Side-chain fit in a minibinder for ribosomal protein uL23

The site on large ribosomal subunit protein uL23, from the Microgenomates group, poses a problem of mixed chemistry. Its nonpolar side chains are spread over strands and loops, with charged residues close by. A binder has to cover these scattered patches while leaving the neighbouring charges either paired or open to water.

The target sequence, possibly one domain of the protein: MNRDIIIAPLISEKSMNNAGLGKFTFKVSKKADKKQIKKEIEERFKVDVLSVATTIIKGKKRRFGAKRIEVALPSFKKAIVKLKPGQKIDLFDASQDQSQTR

The starting binder, of 84 residues: SYYYYDEFTWVLFNINIKGKTFKTLVIAYFAKGAKYVPYEVYVKLKNGKLYRRVYVPKKPKSEKEFRRIGRKLARKAVKEILNQ

Co-folded model of the target and the binder:
């Protein structure tokens, strides 16, 4: 599988609200088309994707922390996937490298 | 080998502190030439809400270092929750 397609979950108040409606949001490669995104999501999360909507989000500079460090964030493609009714993606329960700290 | 993408990488950790297990998600944002990399840490709370913190450590040199830093920051965020 090409891990470059799904870059990261997109977590915002809007994306969390969409999750309640069976829609899940990801940051994806700008080069990825809807068919590739569907395939990667279905394989990675073991779900059935009914539709994929995409939008390009322009990158911008942001300042972080008390030191106000400026970071230029890259542009990305936002993908919203709608799943078969009754299915969901739990971003915190996906198959991952899991480590425990004592 | 470090996963270098134009934009982001992420990892999940289960953090166990004081007999409690917290599910956490760490997202790092890479920028060309940056000495520091923001890490967004999300901790899933019992009420279903997310606790969010952003830390800005030095850029990791490898995937192993990214994971080590990410786990340390996830643990730090959980400790902050437990101290509230």
């Amino acid at each position: 599988m090409n891990r470059d397609i799904i870059i990261a979950p997109l977590i915002s108040e809007k994306s969390m609200n969409n999750a309640g409606l069976g829609k899940f949001t990801f940051k994806v490669s700008k080069k990825a088309d809807k068919k590739q995104i569907k395939k990667e999501i279905e394989e990675r999360f073991k779900v059935d994707v009914l539709s994929v909507a995409t939008t390009i989000i322009k990158g911008k500079k942001r300042r972080f922390g008390a030191k106000r460090i400026e970071v230029a964030l890259p542009s990305f493609k936002k993908a919203i996937v709608k799943l078969k009714p009754g299915q969901k993606i739990d971003l915190f329960d996906a198959s991952q490298d899991q480590s425990q700290t004592r | 080998s470090y996963y270098y993408y134009d934009e982001f990488t992420w990892v999940l950790f289960n953090i166990n502190i004081k007999g409690k297990t917290f599910k956490t998600l760490v997202i790092a944002y890479f920028a060309k030439g940056a000495k520091y990399v923001p890490y967004e840490v999300y901790v899933k709370l019992k009420n279903g809400k997310l606790y969010r913190r952003v830390y800005v450590p030095k850029k990791p040199k490898s995937e192993k270092e990214f994971r080590r830093i990410g786990r340390k920051l996830a643990r730090k965020a959980v400790k902050e929750i437990l101290n509230q």

The binder meets the target mainly through the side chains of four strands. All structures here are models, and whether a swap raises or lowers binding is a computed prediction that no experiment has checked. Each design is made from the best one so far, the incumbent, and compared with it.

1. Val54→Ala + Arg71→Ala is predicted to leave binding about the same, and the starting design remains the incumbent. The binder's Val54, in the fourth strand, rests against target Phe64, while its helical Arg71 hydrogen-bonds to target Ser99. The variant cannot be placed reliably on the target, so what the alanines do is unknown.

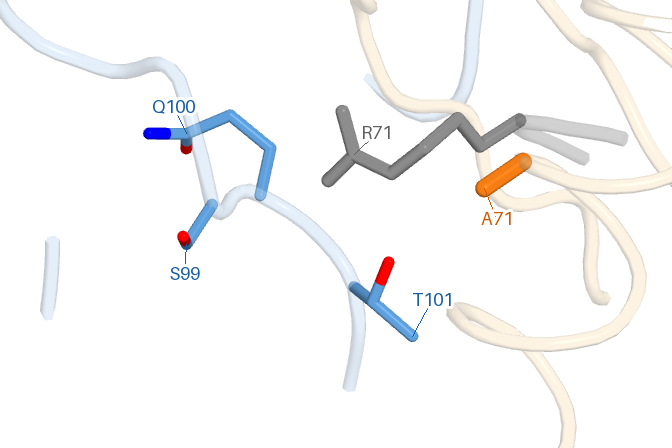
Arg71→Ala near target Ser99, Gln100 and Thr101, with the old side chain gray, the new one orange and target residues blue. Only one of the repeated predictions is pictured each time, with dashes for its possible hydrogen bonds; the description keeps to bonds found in a majority of the models.

2. Phe8→Ala + Pro38→Thr is predicted to strengthen binding, and both swaps carry forward. In the first strand, Phe8 lies against target Ile7, Lys27, Pro74 and Phe76, whereas alanine only grazes target Ile7 and Ala8. In the third strand, Thr38 keeps proline's contact with target Phe64 but loses Val71. The binder shifts, bringing its Ile27 onto target Pro9. Removing the ring may let the sheet settle differently, though neither swap is tested alone.

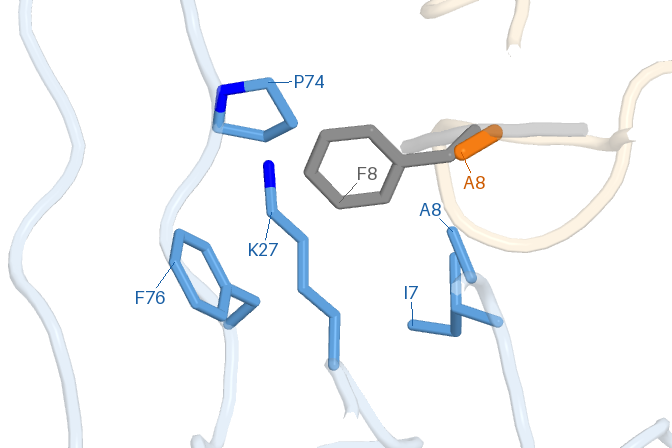
Phe8→Ala among target Ile7, Ala8, Lys27, Pro74 and Phe76.

3. With Tyr29→Asp + Thr38→Trp, predicted binding hardly changes, and the incumbent stays. In the second strand, Asp29 forms a salt bridge with target Lys27 in place of tyrosine's packing. Trp38 reaches beyond target Phe64 to Arg62, Val71 and Leu73, and the binder moves. The added contacts bring no evident net benefit.

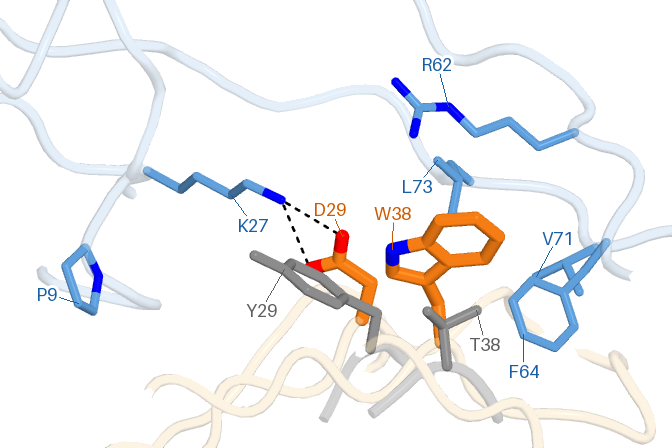
Tyr29→Asp + Thr38→Trp with target Lys27, Arg62, Phe64, Val71 and Leu73.

4. Lys23→Asn, in the second strand, has no appreciable effect on predicted binding and is dropped. Lysine lies against target Phe92, which the shorter asparagine scarcely reaches. This contact seems dispensable, perhaps because other binder residues also cover the ring.

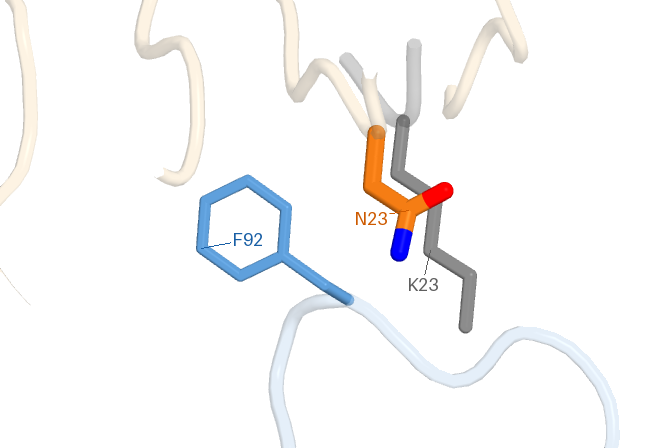
Lys23→Asn beside target Phe92.

5. Val54→Ile is predicted to leave binding level, so valine stays. Both branched side chains meet target Phe64 from the fourth strand, and the extra carbon of isoleucine finds no new partner.

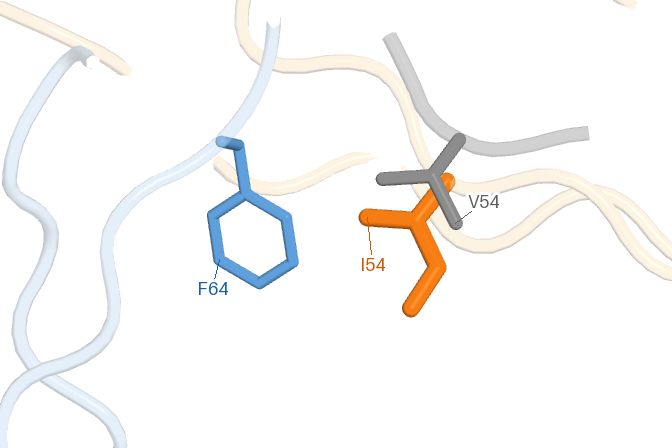
Val54→Ile beside target Phe64.

6. For Ala31→Thr + Lys44→Leu, the prediction is little change in binding, and neither swap is kept. Loop position 31 has no lasting contact with either side chain. In the third strand, leucine leans on target Phe92 as lysine does, suggesting that a hydrocarbon chain suffices there. Binder Tyr4 also gains a hydrogen bond to target Lys30, without apparent advantage.

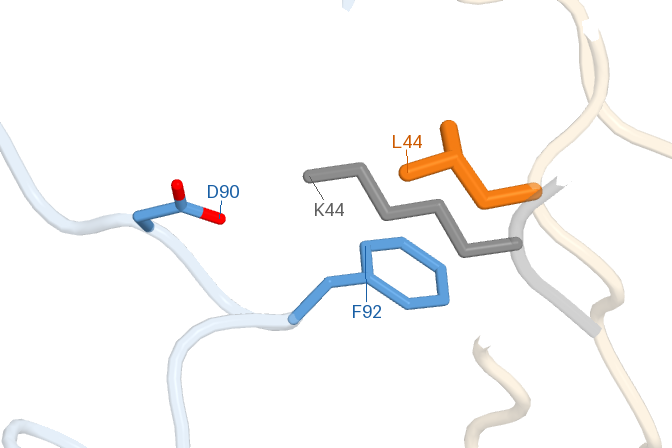
Lys44→Leu near target Asp90 and Phe92.

7. Glu7→Tyr is predicted neither to strengthen nor to weaken binding, and the incumbent stands. This first-strand glutamate only brushes target Ile7, and tyrosine finds no stable contact, so its ring has little to contribute.

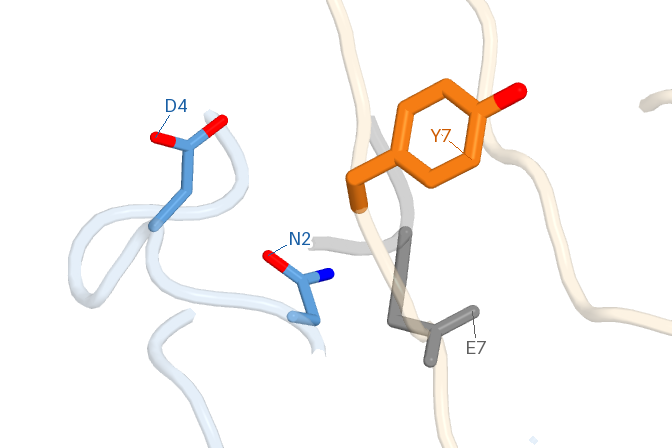
Glu7→Tyr near target Asn2 and Asp4, with the old binder laid onto the new pose.

8. Predicted binding holds steady with Val11→Glu, which is set aside. Although the binder shifts, neither side chain engages the target consistently. Side chains alternate between the faces of a strand, so this one probably points away from the surface that binder Trp10 and Leu12 meet.

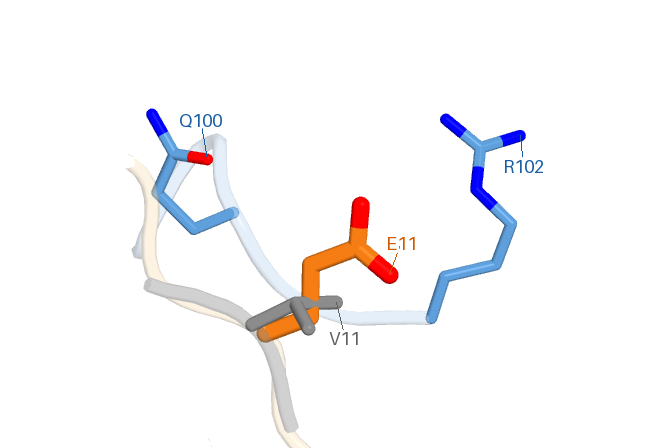
Val11→Glu with target Gln100 and Arg102.

9. Leu12→Pro is predicted to strengthen binding greatly, and this design becomes the incumbent. Leucine contacts target Phe92 and Ala94 from the first strand, and proline adds the intervening Asp93. As the binder repositions, its Leu25 reaches target Leu91, and its Leu50 leaves target Phe92 for Ser12 and Glu13. Proline often disrupts strands because it lacks an amide hydrogen. Here its compact ring and restricted backbone may suit the target's loop and allow a closer fit elsewhere.

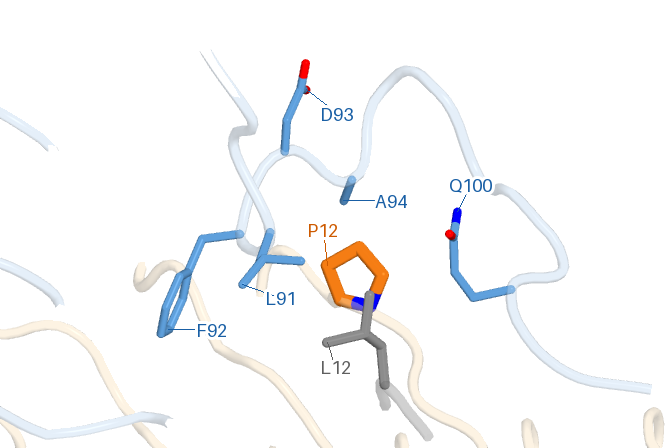
Leu12→Pro with target Leu91, Phe92, Asp93 and Ala94.

10. Asp6→Gly + Thr9→Tyr makes no clear difference to predicted binding and is not retained. These first-strand residues only skim target Arg3 and Thr101, respectively, and their replacements have no steady partners. The binder moves and its Leu50 stops packing against target Glu13, at no evident cost.

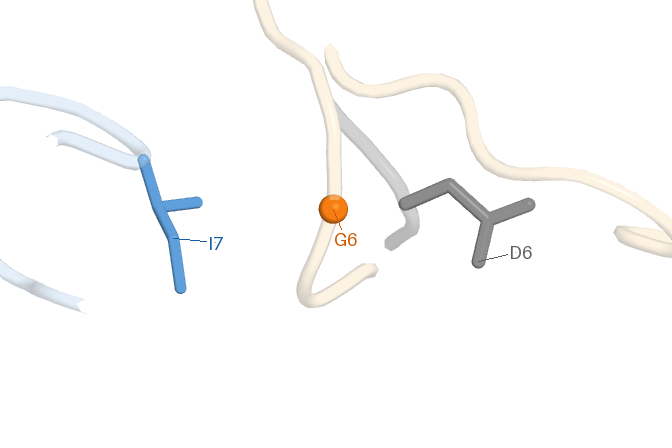
Asp6→Gly near target Ile7.

11. Asp6→Glu leaves computed binding much as it is, and the incumbent holds. The longer side chain keeps the negative charge but loses the faint contact with target Arg3. Position 6 appears peripheral to recognition.

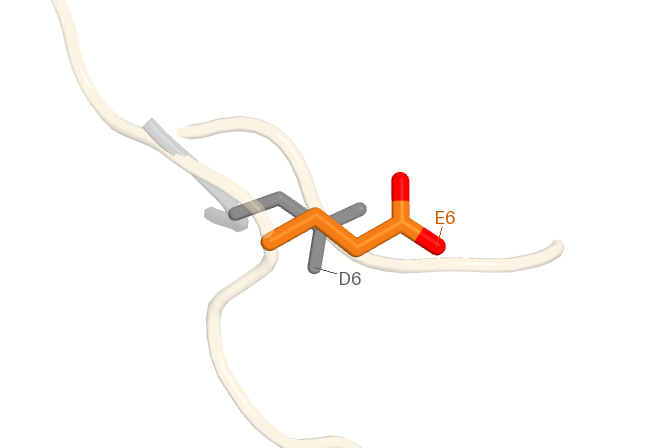
Asp6→Glu, with no target residue close enough to draw.

12. Ala8→Leu is predicted to weaken binding sharply, so alanine stays. In the incumbent, this first-strand methyl group sits against target Ile7. Leucine holds no steady contact, and the binder shifts, its Leu50 retreating from target Ser12 and Glu13 to Phe92. A plausible reading, consistent with the earlier removal of phenylalanine, is that bulk at position 8 keeps the sheet from seating closely.

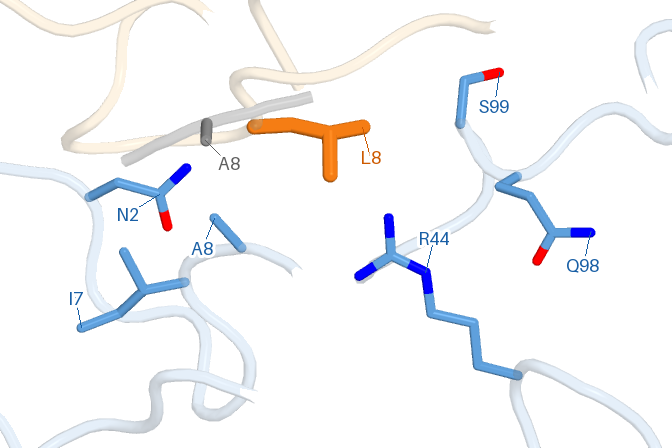
Ala8→Leu near target Ile7, Ala8 and Arg44.

13. Lys49→Met, in the fourth strand, is predicted to weaken binding and is discarded. Lysine only just reaches target Glu13, whereas methionine nestles against target Ile11, Met16 and Phe92. The binder moves, however, and its Leu50 loses target Ser12 and Glu13. The new nonpolar contacts may come at the price of a poorer overall fit, and removing a positive charge near the glutamate may add to the cost.

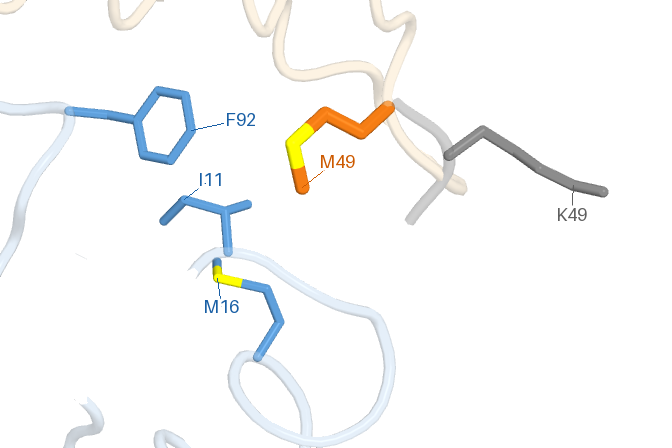
Lys49→Met with target Ile11, Met16 and Phe92, the old binder laid onto the new pose.

14. Together, Thr38→Ile + Tyr42→Thr are predicted to strengthen binding, and both third-strand swaps join the incumbent. Thr38 has by now no steady contact, while isoleucine meets the nonpolar target residues Phe64 and Val71. Thr42 keeps tyrosine's contact with target Phe92 but gives up Ile11. The binder's N-terminus also gains ground: Tyr2 lies against target Lys61 and Glu70, and Tyr3 pairs its backbone with target Ala72. Better nonpolar matching may contribute, but the two swaps cannot be judged separately.

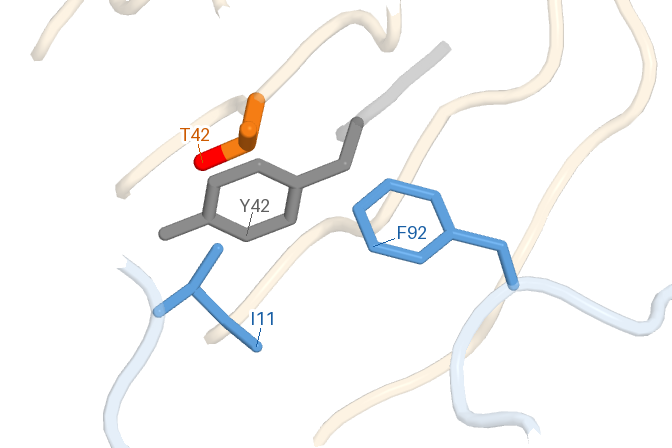
Tyr42→Thr beside target Ile11 and Phe92.

15. Tyr5→His is expected to weaken binding, and tyrosine is retained. From the N-terminal loop, Tyr5 covers target Val71 and makes a backbone hydrogen bond with target Ala72. Histidine maintains neither, and binder Tyr3 and Tyr4 lose their hold on Ala72 as well. The larger, less polar ring may anchor this segment where its backbone can pair with the target's strand.

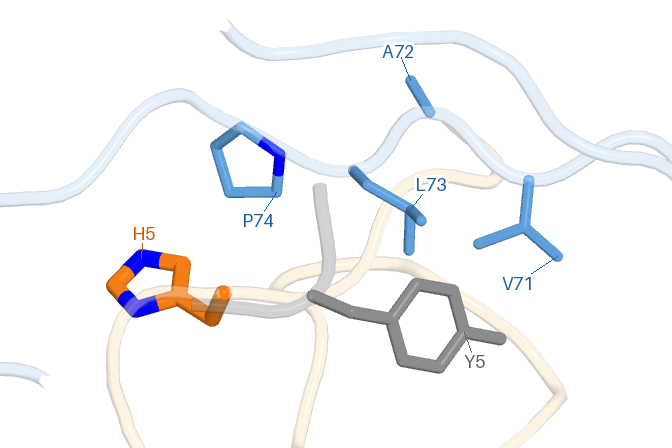
Tyr5→His along target Val71, Ala72, Leu73 and Pro74.

16. Ile27→Phe + Arg75→Gln is predicted to weaken binding severely, leaving the incumbent in place. In the second strand, Ile27 rests on target Pro9, while phenylalanine meets target Ala8 instead. The binder shifts, and its Tyr2 and Tyr3 lose contacts with target Lys61, Glu70 and Ala72. Helical position 75 has no steady partner before or after, so the bulky ring is the likelier cause, although it is not tested alone.

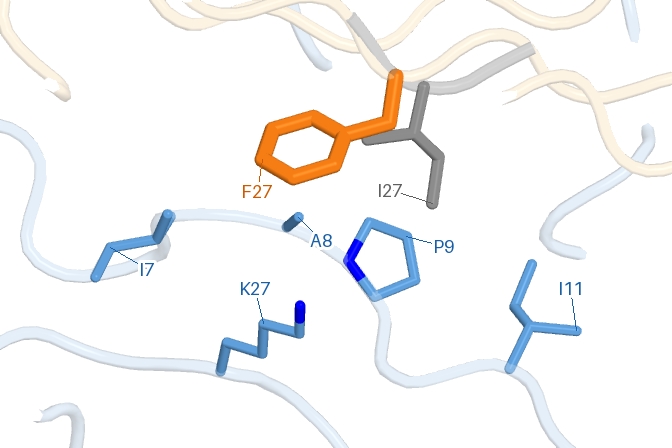
Ile27→Phe among target Ile7, Ala8, Pro9, Ile11 and Lys27.

17. Leu50→Ile is predicted to strengthen binding and is carried forward. Both isomers lie against target Ser12 and Glu13 and make a backbone hydrogen bond to Glu13, but isoleucine releases target Met16. Binder Lys44 now meets that methionine, Thr42 reaches target Ile11, and Lys49 forms a salt bridge with target Glu13. Branching nearer the backbone may steady the fourth strand and give these neighbours room.

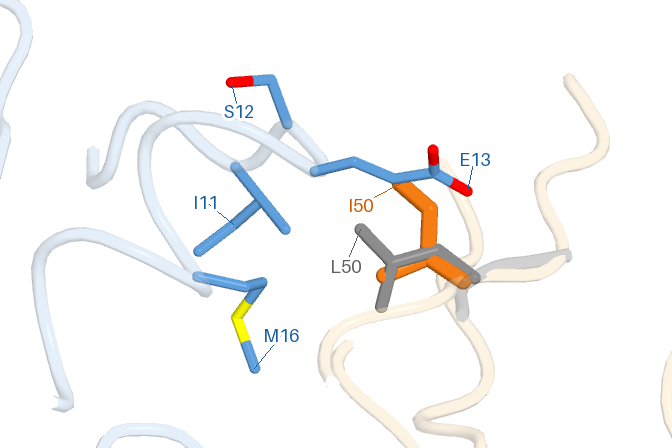
Leu50→Ile with target Ile11, Ser12, Glu13 and Met16.

18. Phe13→His, in the first strand, is predicted to weaken binding and is not adopted. Phenylalanine makes only glancing contact with target Ala94, while histidine gains a hydrogen bond to target Asp97. The contacts do not explain the loss, though phenylalanine may help support the binder's own fold.

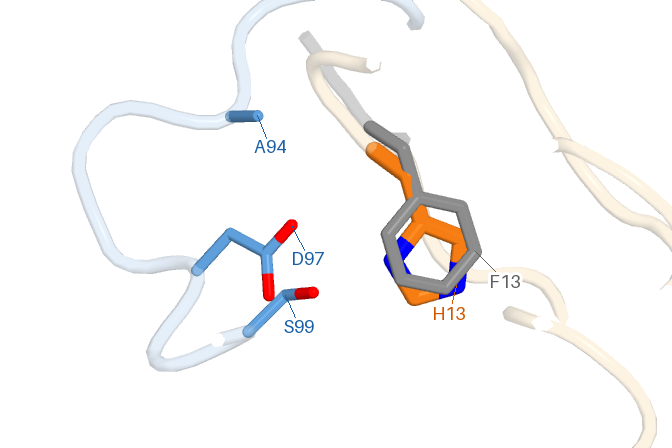
Phe13→His near target Ala94, Asp97 and Ser99.

19. With Asn14→Asp, modelled binding is essentially unchanged, and asparagine stays. Either first-strand residue lightly touches target Phe92 and Ala94, and the added charge appears to matter little at this margin of the interface.

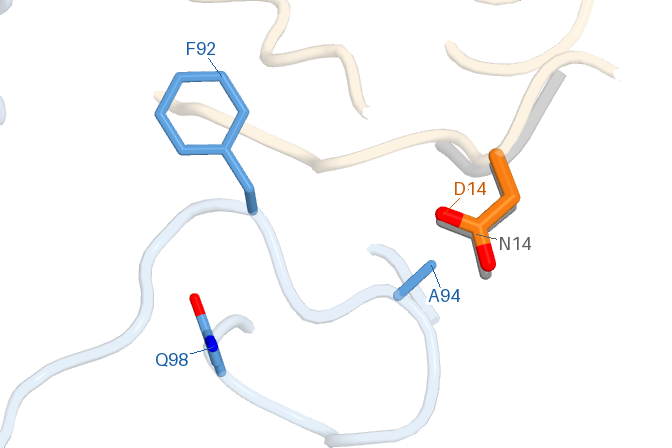
Asn14→Asp near target Phe92, Ala94 and Gln98.

The best of the series is design 17, which is predicted to bind far more strongly than the start and has a confidently modelled interface. It differs from the start by Phe8→Ala + Leu12→Pro + Pro38→Ile + Tyr42→Thr + Leu50→Ile.

Its sequence: SYYYYDEATWVPFNINIKGKTFKTLVIAYFAKGAKYVIYEVTVKLKNGKIYRRVYVPKKPKSEKEFRRIGRKLARKAVKEILNQ

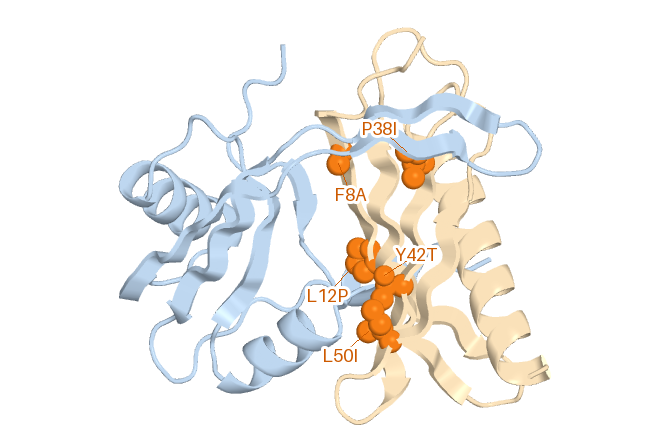
The whole final complex, with the target pale blue, the binder pale orange and the side chains that differ from the start as orange spheres.

The predictions favor compact side chains at several points where the binder's sheet meets this target. Along the target strand from Ile7 to Pro9, they prefer alanine at binder position 8 and isoleucine at 27, alongside Trp10. Around target Phe92 and Ile11, they favor proline at binder position 12, accompanied by Leu25 and Thr42. Trp10 and Leu25 are never varied, so their roles rest on modelled contacts alone. At target Ser12 and Glu13, the preferred arrangement is a β-branched Ile50 beside a positively charged Lys49.

The target's stretch from Phe64 to Ala72 appears to want nonpolar cover and backbone pairing. Binder Ile38, favored jointly with Thr42, supplies cover together with Val54 and Val56. The N-terminal tyrosines supply the pairing, with tyrosine preferred over histidine at position 5.

The predictions argue against bulk at binder position 8 and probably at 27, methionine at 49, and histidine at 5 or 13. The swaps tried at peripheral positions 6, 7, 11 and 14 offer little. A new local contact is a poor guide on its own, since the favored swaps are those that also let other parts of the binder settle onto the target.